The binder covers a patch of a trimethylguanosine synthase-like protein from Aphidinae where a helix lies beside an exposed β-strand. In the starting design, the binder's fifth strand pairs with that strand, while its first two helices reach the neighbouring surface. All complexes here are computer models, and every binding outcome is a prediction drawn from them, not a measurement.

Target sequence: MCKRVIAIDIDPEKIKLARHNAKICGVEDKIQFMVGDFFSIYRTIKADVLFMSPPWGGPGYAVNKIYSLKSMCESHFGGGFDIFKLAKTVAPNIAFHIPKNTDISECLRLAQDFGKVEIQQNIINGKLNSITAFYGNFNWSN

Starting binder: MKRYRVVVKAYARDEDGNVELLDEETKEATEEEIRSFISRIEAIRELYPDPFPNLEFVAVVARVYEEADDAPIYVIELGGDGRVVFRRLRR

Predicted structure:
Amino acid sequence: MCKRVIAIDIDPEKIKLARHNAKICGVEDKIQFMVGDFFSIYRTIKADVLFMSPPWGGPGYAVNKIYSLKSMCESHFGGGFDIFKLAKTVAPNIAFHIPKNTDISECLRLAQDFGKVEIQQNIINGKLNSITAFYGNFNWSN
Amino acid sequence: MKRYRVVVKAYARDEDGNVELLDEETKEATEEEIRSFISRIEAIRELYPDPFPNLEFVAVVARVYEEADDAPIYVIELGGDGRVVFRRLRR
Repeated sequence: MCKRVIAIDIDPEKIKLARHNAKICGVEDKIQFMVGDFFSIYRTIKADVLFMSPPWGGPGYAVNKIYSLKSMCESHFGGGFDIFKLAKTVAPNIAFHIPKNTDISECLRLAQDFGKVEIQQNIINGKLNSITAFYGNFNWSN
Repeated sequence: MKRYRVVVKAYARDEDGNVELLDEETKEATEEEIRSFISRIEAIRELYPDPFPNLEFVAVVARVYEEADDAPIYVIELGGDGRVVFRRLRR
């Protein structure tokens, strides 16, 4: 059976870009793209893999400062920690798109039930733009 | 003041496909230095200099120990593709 992959973002333009990139990579038909507020819909979805990019907070977060996941979603419910807790009810494998200056020790703290976290650096024009934290088992080989 | 031992090993693949240890370094670090190291992806990337021109770079592996211990508390792996894997072995 094929894995069920969901990608969710509240910003429809980000979903449009993600769908376009998936089409270029030939995997668009393997991903269910959803525009929505994750807190409003998480009870209604289940997946094998969840890709998400919650809002990082207001404009002007300092590049030279450590970003805390607590600031995510304007600190709603405890921010990224609470979002991740809910994400675990949706899928056993989670990809969490976050600021490049995120406190990596917090990313590791989220991984208590997984034992590890894998960080992908998202480089645009030779510059680190953001990171994606992967939790669970992603088949990178093949 | 608590002191830590950081052992950093760099690995590359030779022309025959074998993974070889290129470099090993041991450093002492304070708790603040370890927290800064773990808290910033860019600090981890500084362990991974420009690729060696004659070899395919594979990984840097940093093992962090409390000074008296033989078992690491953290293992950090930076791969040639820029992926970083963090493992916490003790709380």

Each mutant makes substitutions in the running best, initially the starting binder, and is compared with it.

## Mutant 1: R83F and F86M

On the binder's fifth strand, R83 forms a salt bridge with target E118 and touches W140. F86 rests against target I104, V117 and I119, and pairs with the V117 backbone. The mutant ranks worse and cannot be placed reliably. Losing the salt bridge may matter, but the substitutions are not separated here.

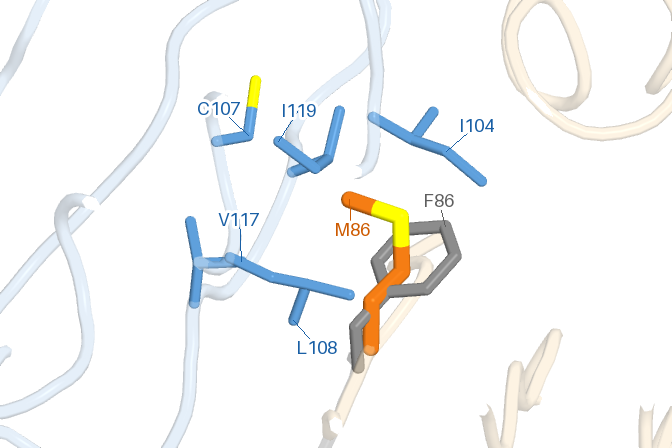
F86M near target I104, V117 and I119, with the old side chain gray, the new one orange and target residues blue. Here and below, any dashes link polar atoms that lie close in one sampled model; the discussion ignores those that don't recur across predictions.

## Mutant 2: S39D and V85I

S39, in the first helix, hydrogen-bonds to target D103 and the I104 backbone; V85 lies against target K116 and E118. Predicted binding is weaker, with no dependable binding mode. Aspartate might repel D103, though the bulkier isoleucine could also contribute.

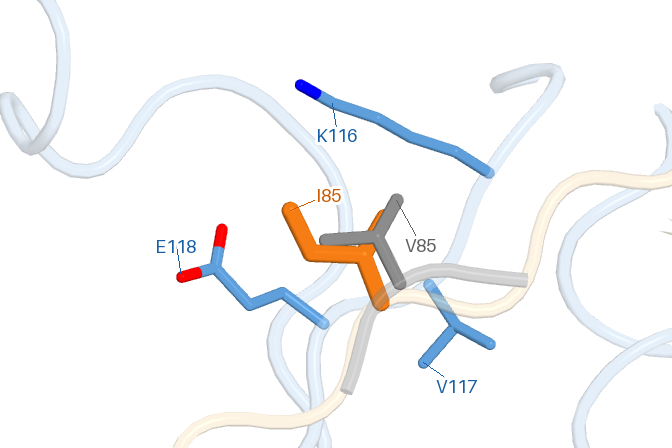
V85I beside target K116, V117 and E118.

## Mutant 3: G82L and R87V

G82 makes a backbone hydrogen bond to target Q121, and R87 sits near the similarly charged target K116. The pair is expected to reduce affinity. The complex is uncertain, but leucine may crowd a position that previously had no side chain.

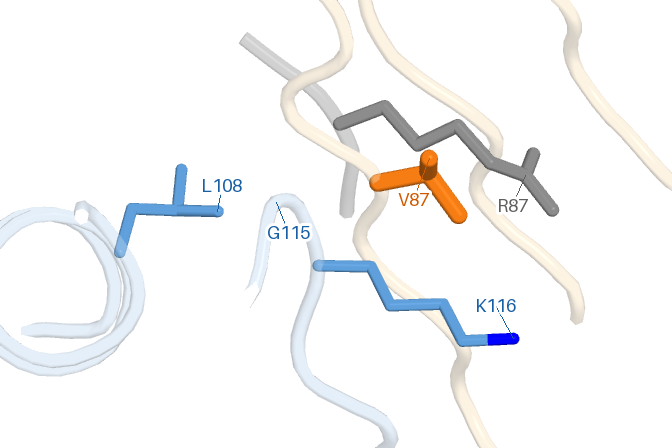
R87V near target G115 and K116.

## Mutant 4: R45L and V84W

R45, in the second helix, touches and hydrogen-bonds to target Q121, while V84 pairs backbones with target I119. The result is a predicted loss, without a trustworthy placement. Leucine lacks arginine's hydrogen-bonding groups, and tryptophan may be too large.

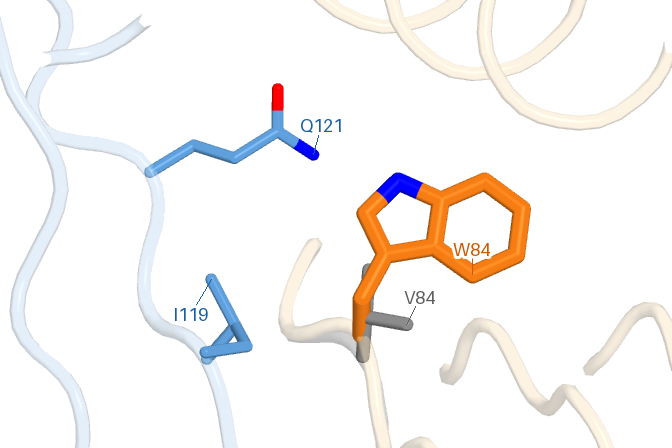
V84W near target I119 and Q121, overlaid on the earlier design's pose.

## Mutant 5: R83E and V84I

These neighbours supply the salt bridge to target E118 and the backbone pairing with I119. Changing both is predicted to weaken binding and leaves the arrangement unresolved. Glutamate facing E118 plausibly turns attraction into repulsion, although its effect is not isolated.

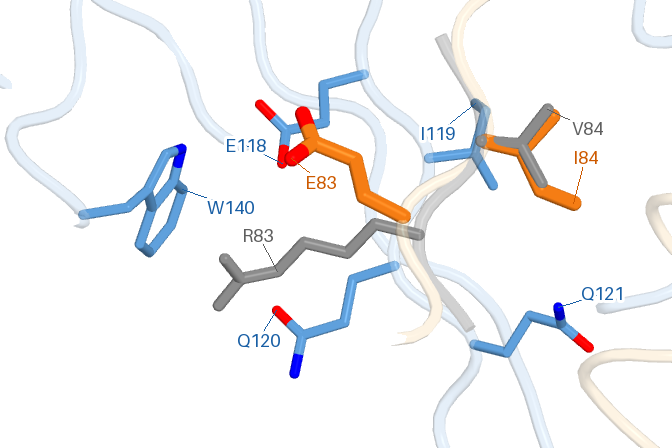
R83E and V84I near target E118, I119 and W140, overlaid on the earlier design's pose.

## Mutant 6: V84L

V84, which meets target I119 through its backbone, now changes alone. Predicted binding is about the same, and the starting binder stays the running best. Leucine keeps the pairing and adds side-chain contact with I119, apparently fitting without benefit.

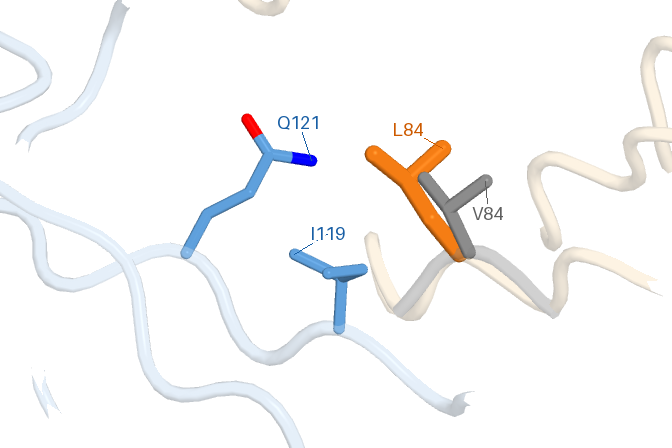
V84L beside target I119 and Q121.

## Mutant 7: I38L and R87E

I38, in the first helix, leans on target S105; R87 puts positive charge near target K116. The mutant is expected to enhance affinity and becomes the running best. L38 makes backbone hydrogen bonds with target I104 and S105, and E87 lies against K116. Elsewhere, binder E42 reaches target L128, and R83 leaves target W140. Relieved repulsion and a better-seated helix are both possible explanations.

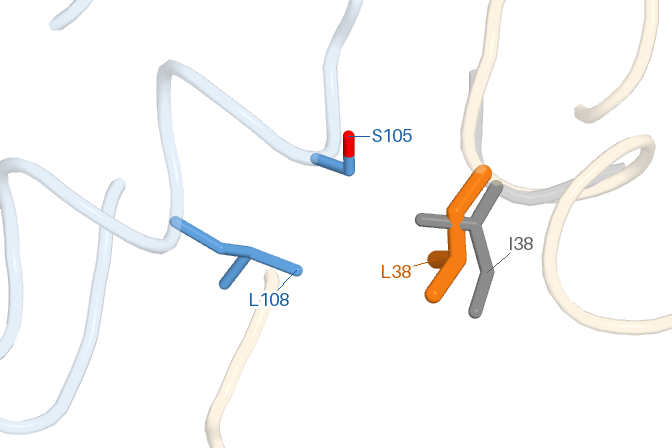
I38L beside target S105 and L108.

## Mutant 8: Y74Q and R83G

Y74, on the fourth strand, only grazes target L108, while R83 retains its salt bridge to target E118. Predicted binding is far weaker, and no reliable complex emerges. Glycine removes the bridge and may loosen the strand; glutamine offers L108 less hydrophobic cover.

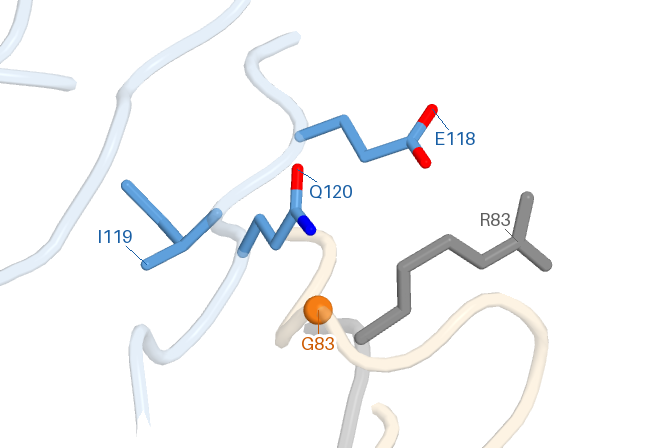
R83G near target E118, I119 and Q120, overlaid on the earlier design's pose.

## Mutant 9: L38Y

L38 hydrogen-bonds through its backbone to target I104 and S105. The tyrosine version ranks worse, and its position on the target is doubtful. The ring may be too bulky where the two backbones approach closely.

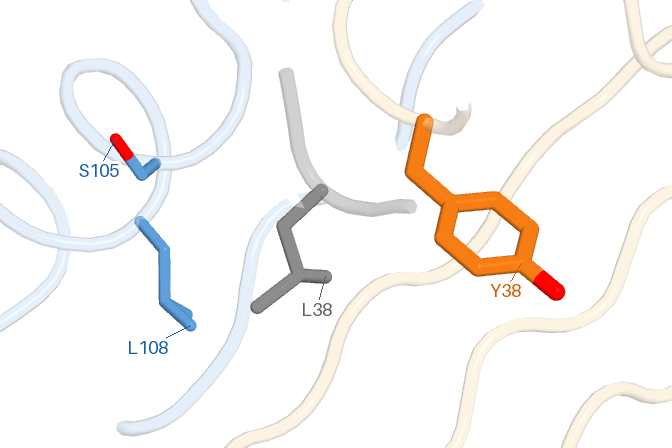
L38Y beside target S105 and L108.

## Mutant 10: F86M

In the running best, F86 contacts target I104, L108, V117 and I119, and pairs with the V117 backbone. Methionine gives a large predicted gain and is carried forward.

M86 keeps the pairing and the I104 and L108 contacts. Binder S39 regains its hydrogen bond to target D103, and binder I44 meets target I104. Binder L38, I41 and E42 lose links to target I104, I119 and L128, respectively. A flexible hydrophobic chain may settle here more easily than a rigid ring. This also points to R83F as the liability in mutant 1, although the background differs.

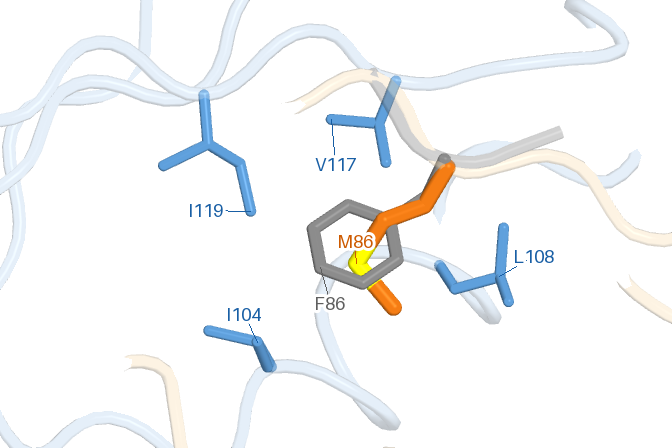
F86M among target I104, L108, V117 and I119.

## Mutant 11: Y74Q and E87R

Y74 now rests on target L108, and E87 against target K116. The mutant ranks far worse, with no credible placement. Arginine would restore repulsion with K116, but Y74Q also features in mutant 8's large predicted loss, so either could be responsible.

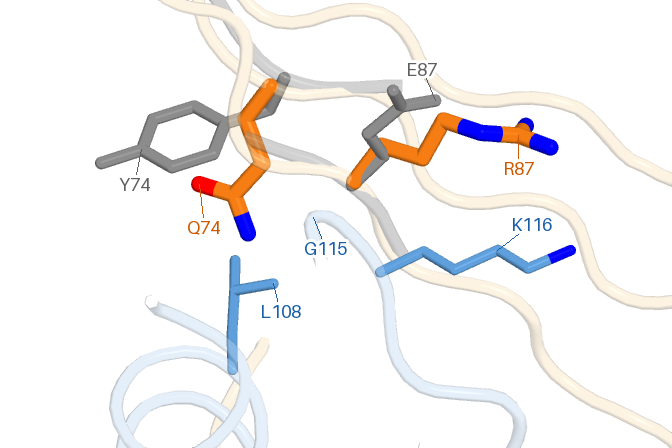
E87R and Y74Q near target L108, G115 and K116.

## Mutant 12: D81N

D81 occupies a binder loop and has no persistent contact with the target. Predicted affinity is essentially unchanged, so the substitution is not kept. Asparagine also stays clear, suggesting that this charge matters little.

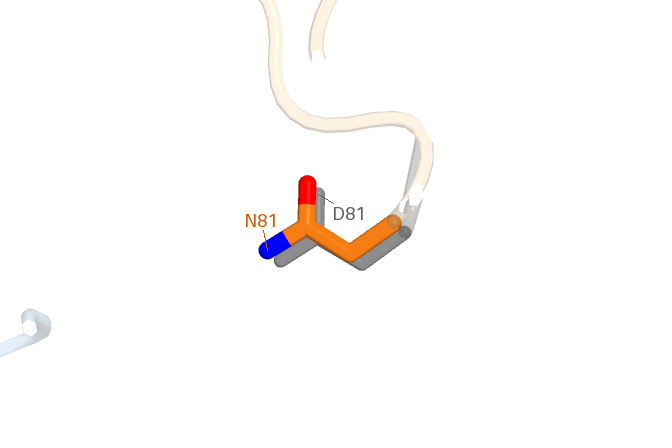
D81N, with no target residue close enough to draw.

## Mutant 13: I41L and A68G

I41, in the second helix, touches target I104 and Q121; the loop residue A68 makes no lasting contact. The mutant ranks level with the running best and is set aside. L41 keeps the same partners and G68 finds none, consistent with leucine standing in for its isomer.

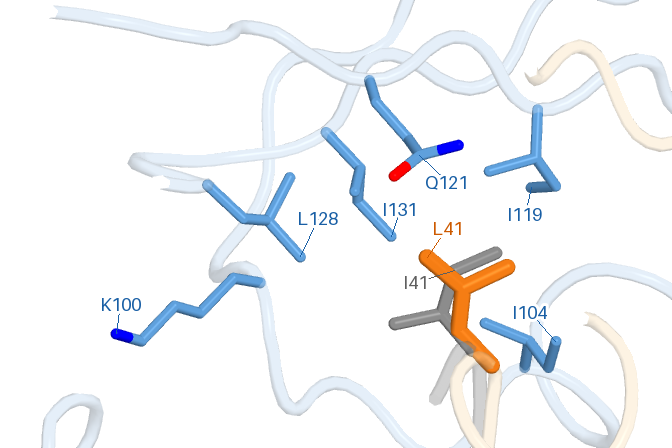
I41L near target I104, I119 and Q121.

## Mutant 14: V84H

V84 pairs with the backbone of target I119. Histidine is predicted to weaken binding greatly, leaving no well-defined complex. Since leucine is tolerated, a polar ring probably fits poorly beside the hydrophobic I119.

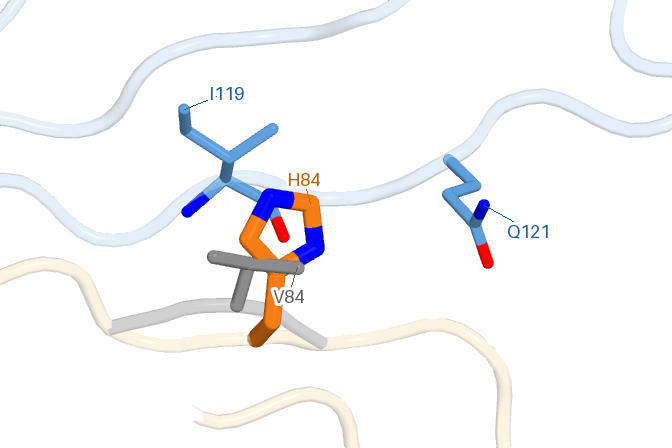
V84H beside target I119 and Q121.

## Mutant 15: R35K and Y48E

Neither R35, in the first helix, nor Y48, in a loop, consistently touches the target. Predicted binding is stronger, and both substitutions join the running best. The new residues also stay off the target, and binder I44 loses contact with target I104, so the contacts do not explain the gain.

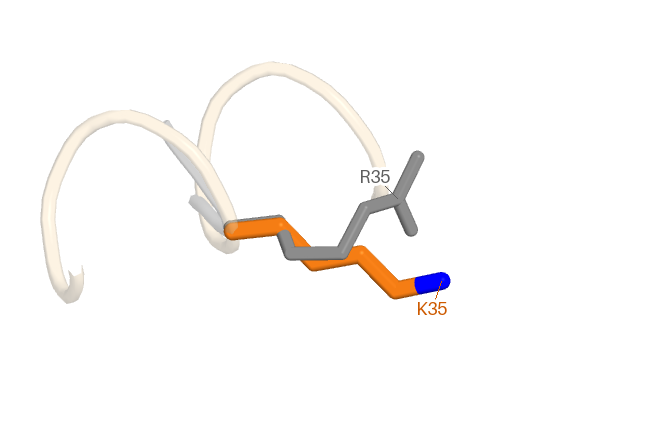
R35K, with no target residue close enough to draw.

## Mutant 16: I41L and M86L

I41 touches target I104 and Q121, while M86 nestles against target I104, L108 and V117. No appreciable change in affinity is expected, and the running best stands. Both leucines preserve these contacts, and L86 still pairs with the V117 backbone. Position 86 therefore seems to suit an aliphatic chain, with or without sulfur.

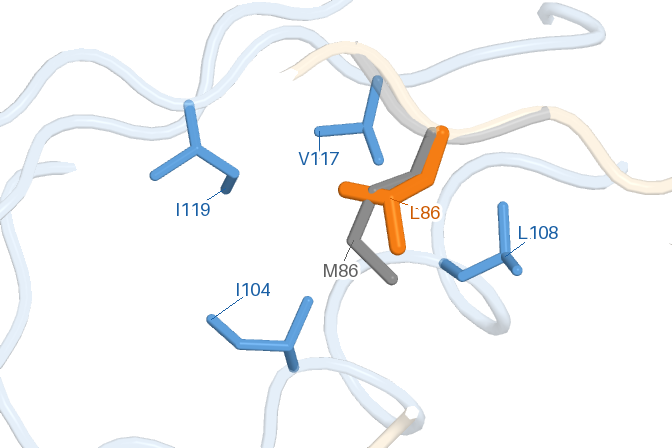
M86L among target I104, L108, V117 and I119.

## Mutant 17: M86S and E87Y

M86 covers the hydrophobic patch at target I104, L108 and V117, and E87 adjoins target K116. A large predicted loss follows. The binder shifts, S86 only brushes target V117 and E118, and Y87 has no stable partner. Binder S39 loses its hydrogen bonds to target D103 and I104, and R45 no longer lies against target Q121. Serine is probably too small and polar, though losing the negative charge at 87 may contribute.

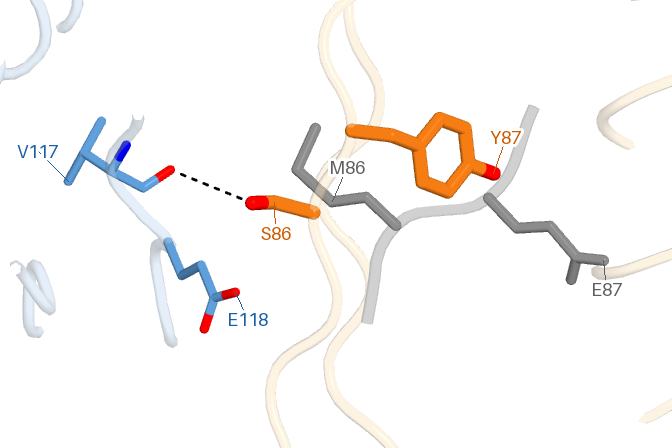
M86S and E87Y near target V117 and E118, with the old binder overlaid on the new pose.

## What the target wants from a binder

The overall best is mutant 15, carrying R35K, I38L, Y48E, F86M and R87E. It ranks far better than the start, and its interface is modelled with confidence.

Final binder: MKRYRVVVKAYARDEDGNVELLDEETKEATEEEIKSFLSRIEAIRELEPDPFPNLEFVAVVARVYEEADDAPIYVIELGGDGRVVMERLRR

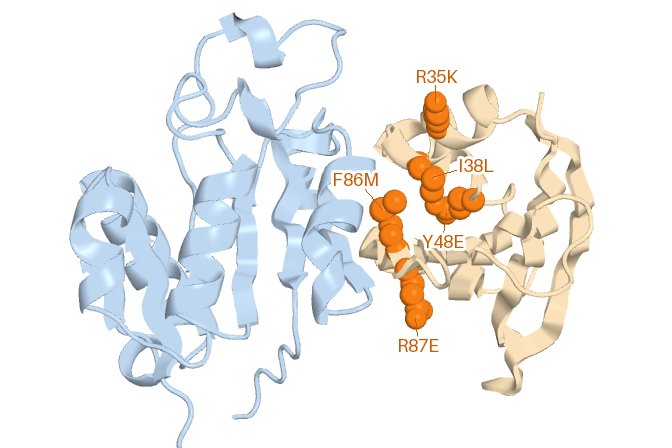
The final complex, with the target pale blue, the binder pale orange and side chains that differ from the start as orange spheres.

The predictions favor a binder strand paired with target V117 and I119 through positions 86 and 84. They prefer methionine or leucine at 86, against target I104 and L108, and valine or leucine at 84. Arginine at 83 complements target E118, and glutamate at 87 suits target K116, although neither position is tested alone.

Around this strand, the favored design has leucine at 38 and serine at 39 along target D103 to S105, isoleucine or leucine at 41 against I104, glycine at 82 and arginine at 45 bonding to Q121, and tyrosine at 74 over L108.

The clearest things to avoid are histidine at 84 and tyrosine at 38. Paired substitutions also argue, less firmly, against serine at 86, glutamine at 74, removing R83, and placing like charges opposite target D103, K116 or E118.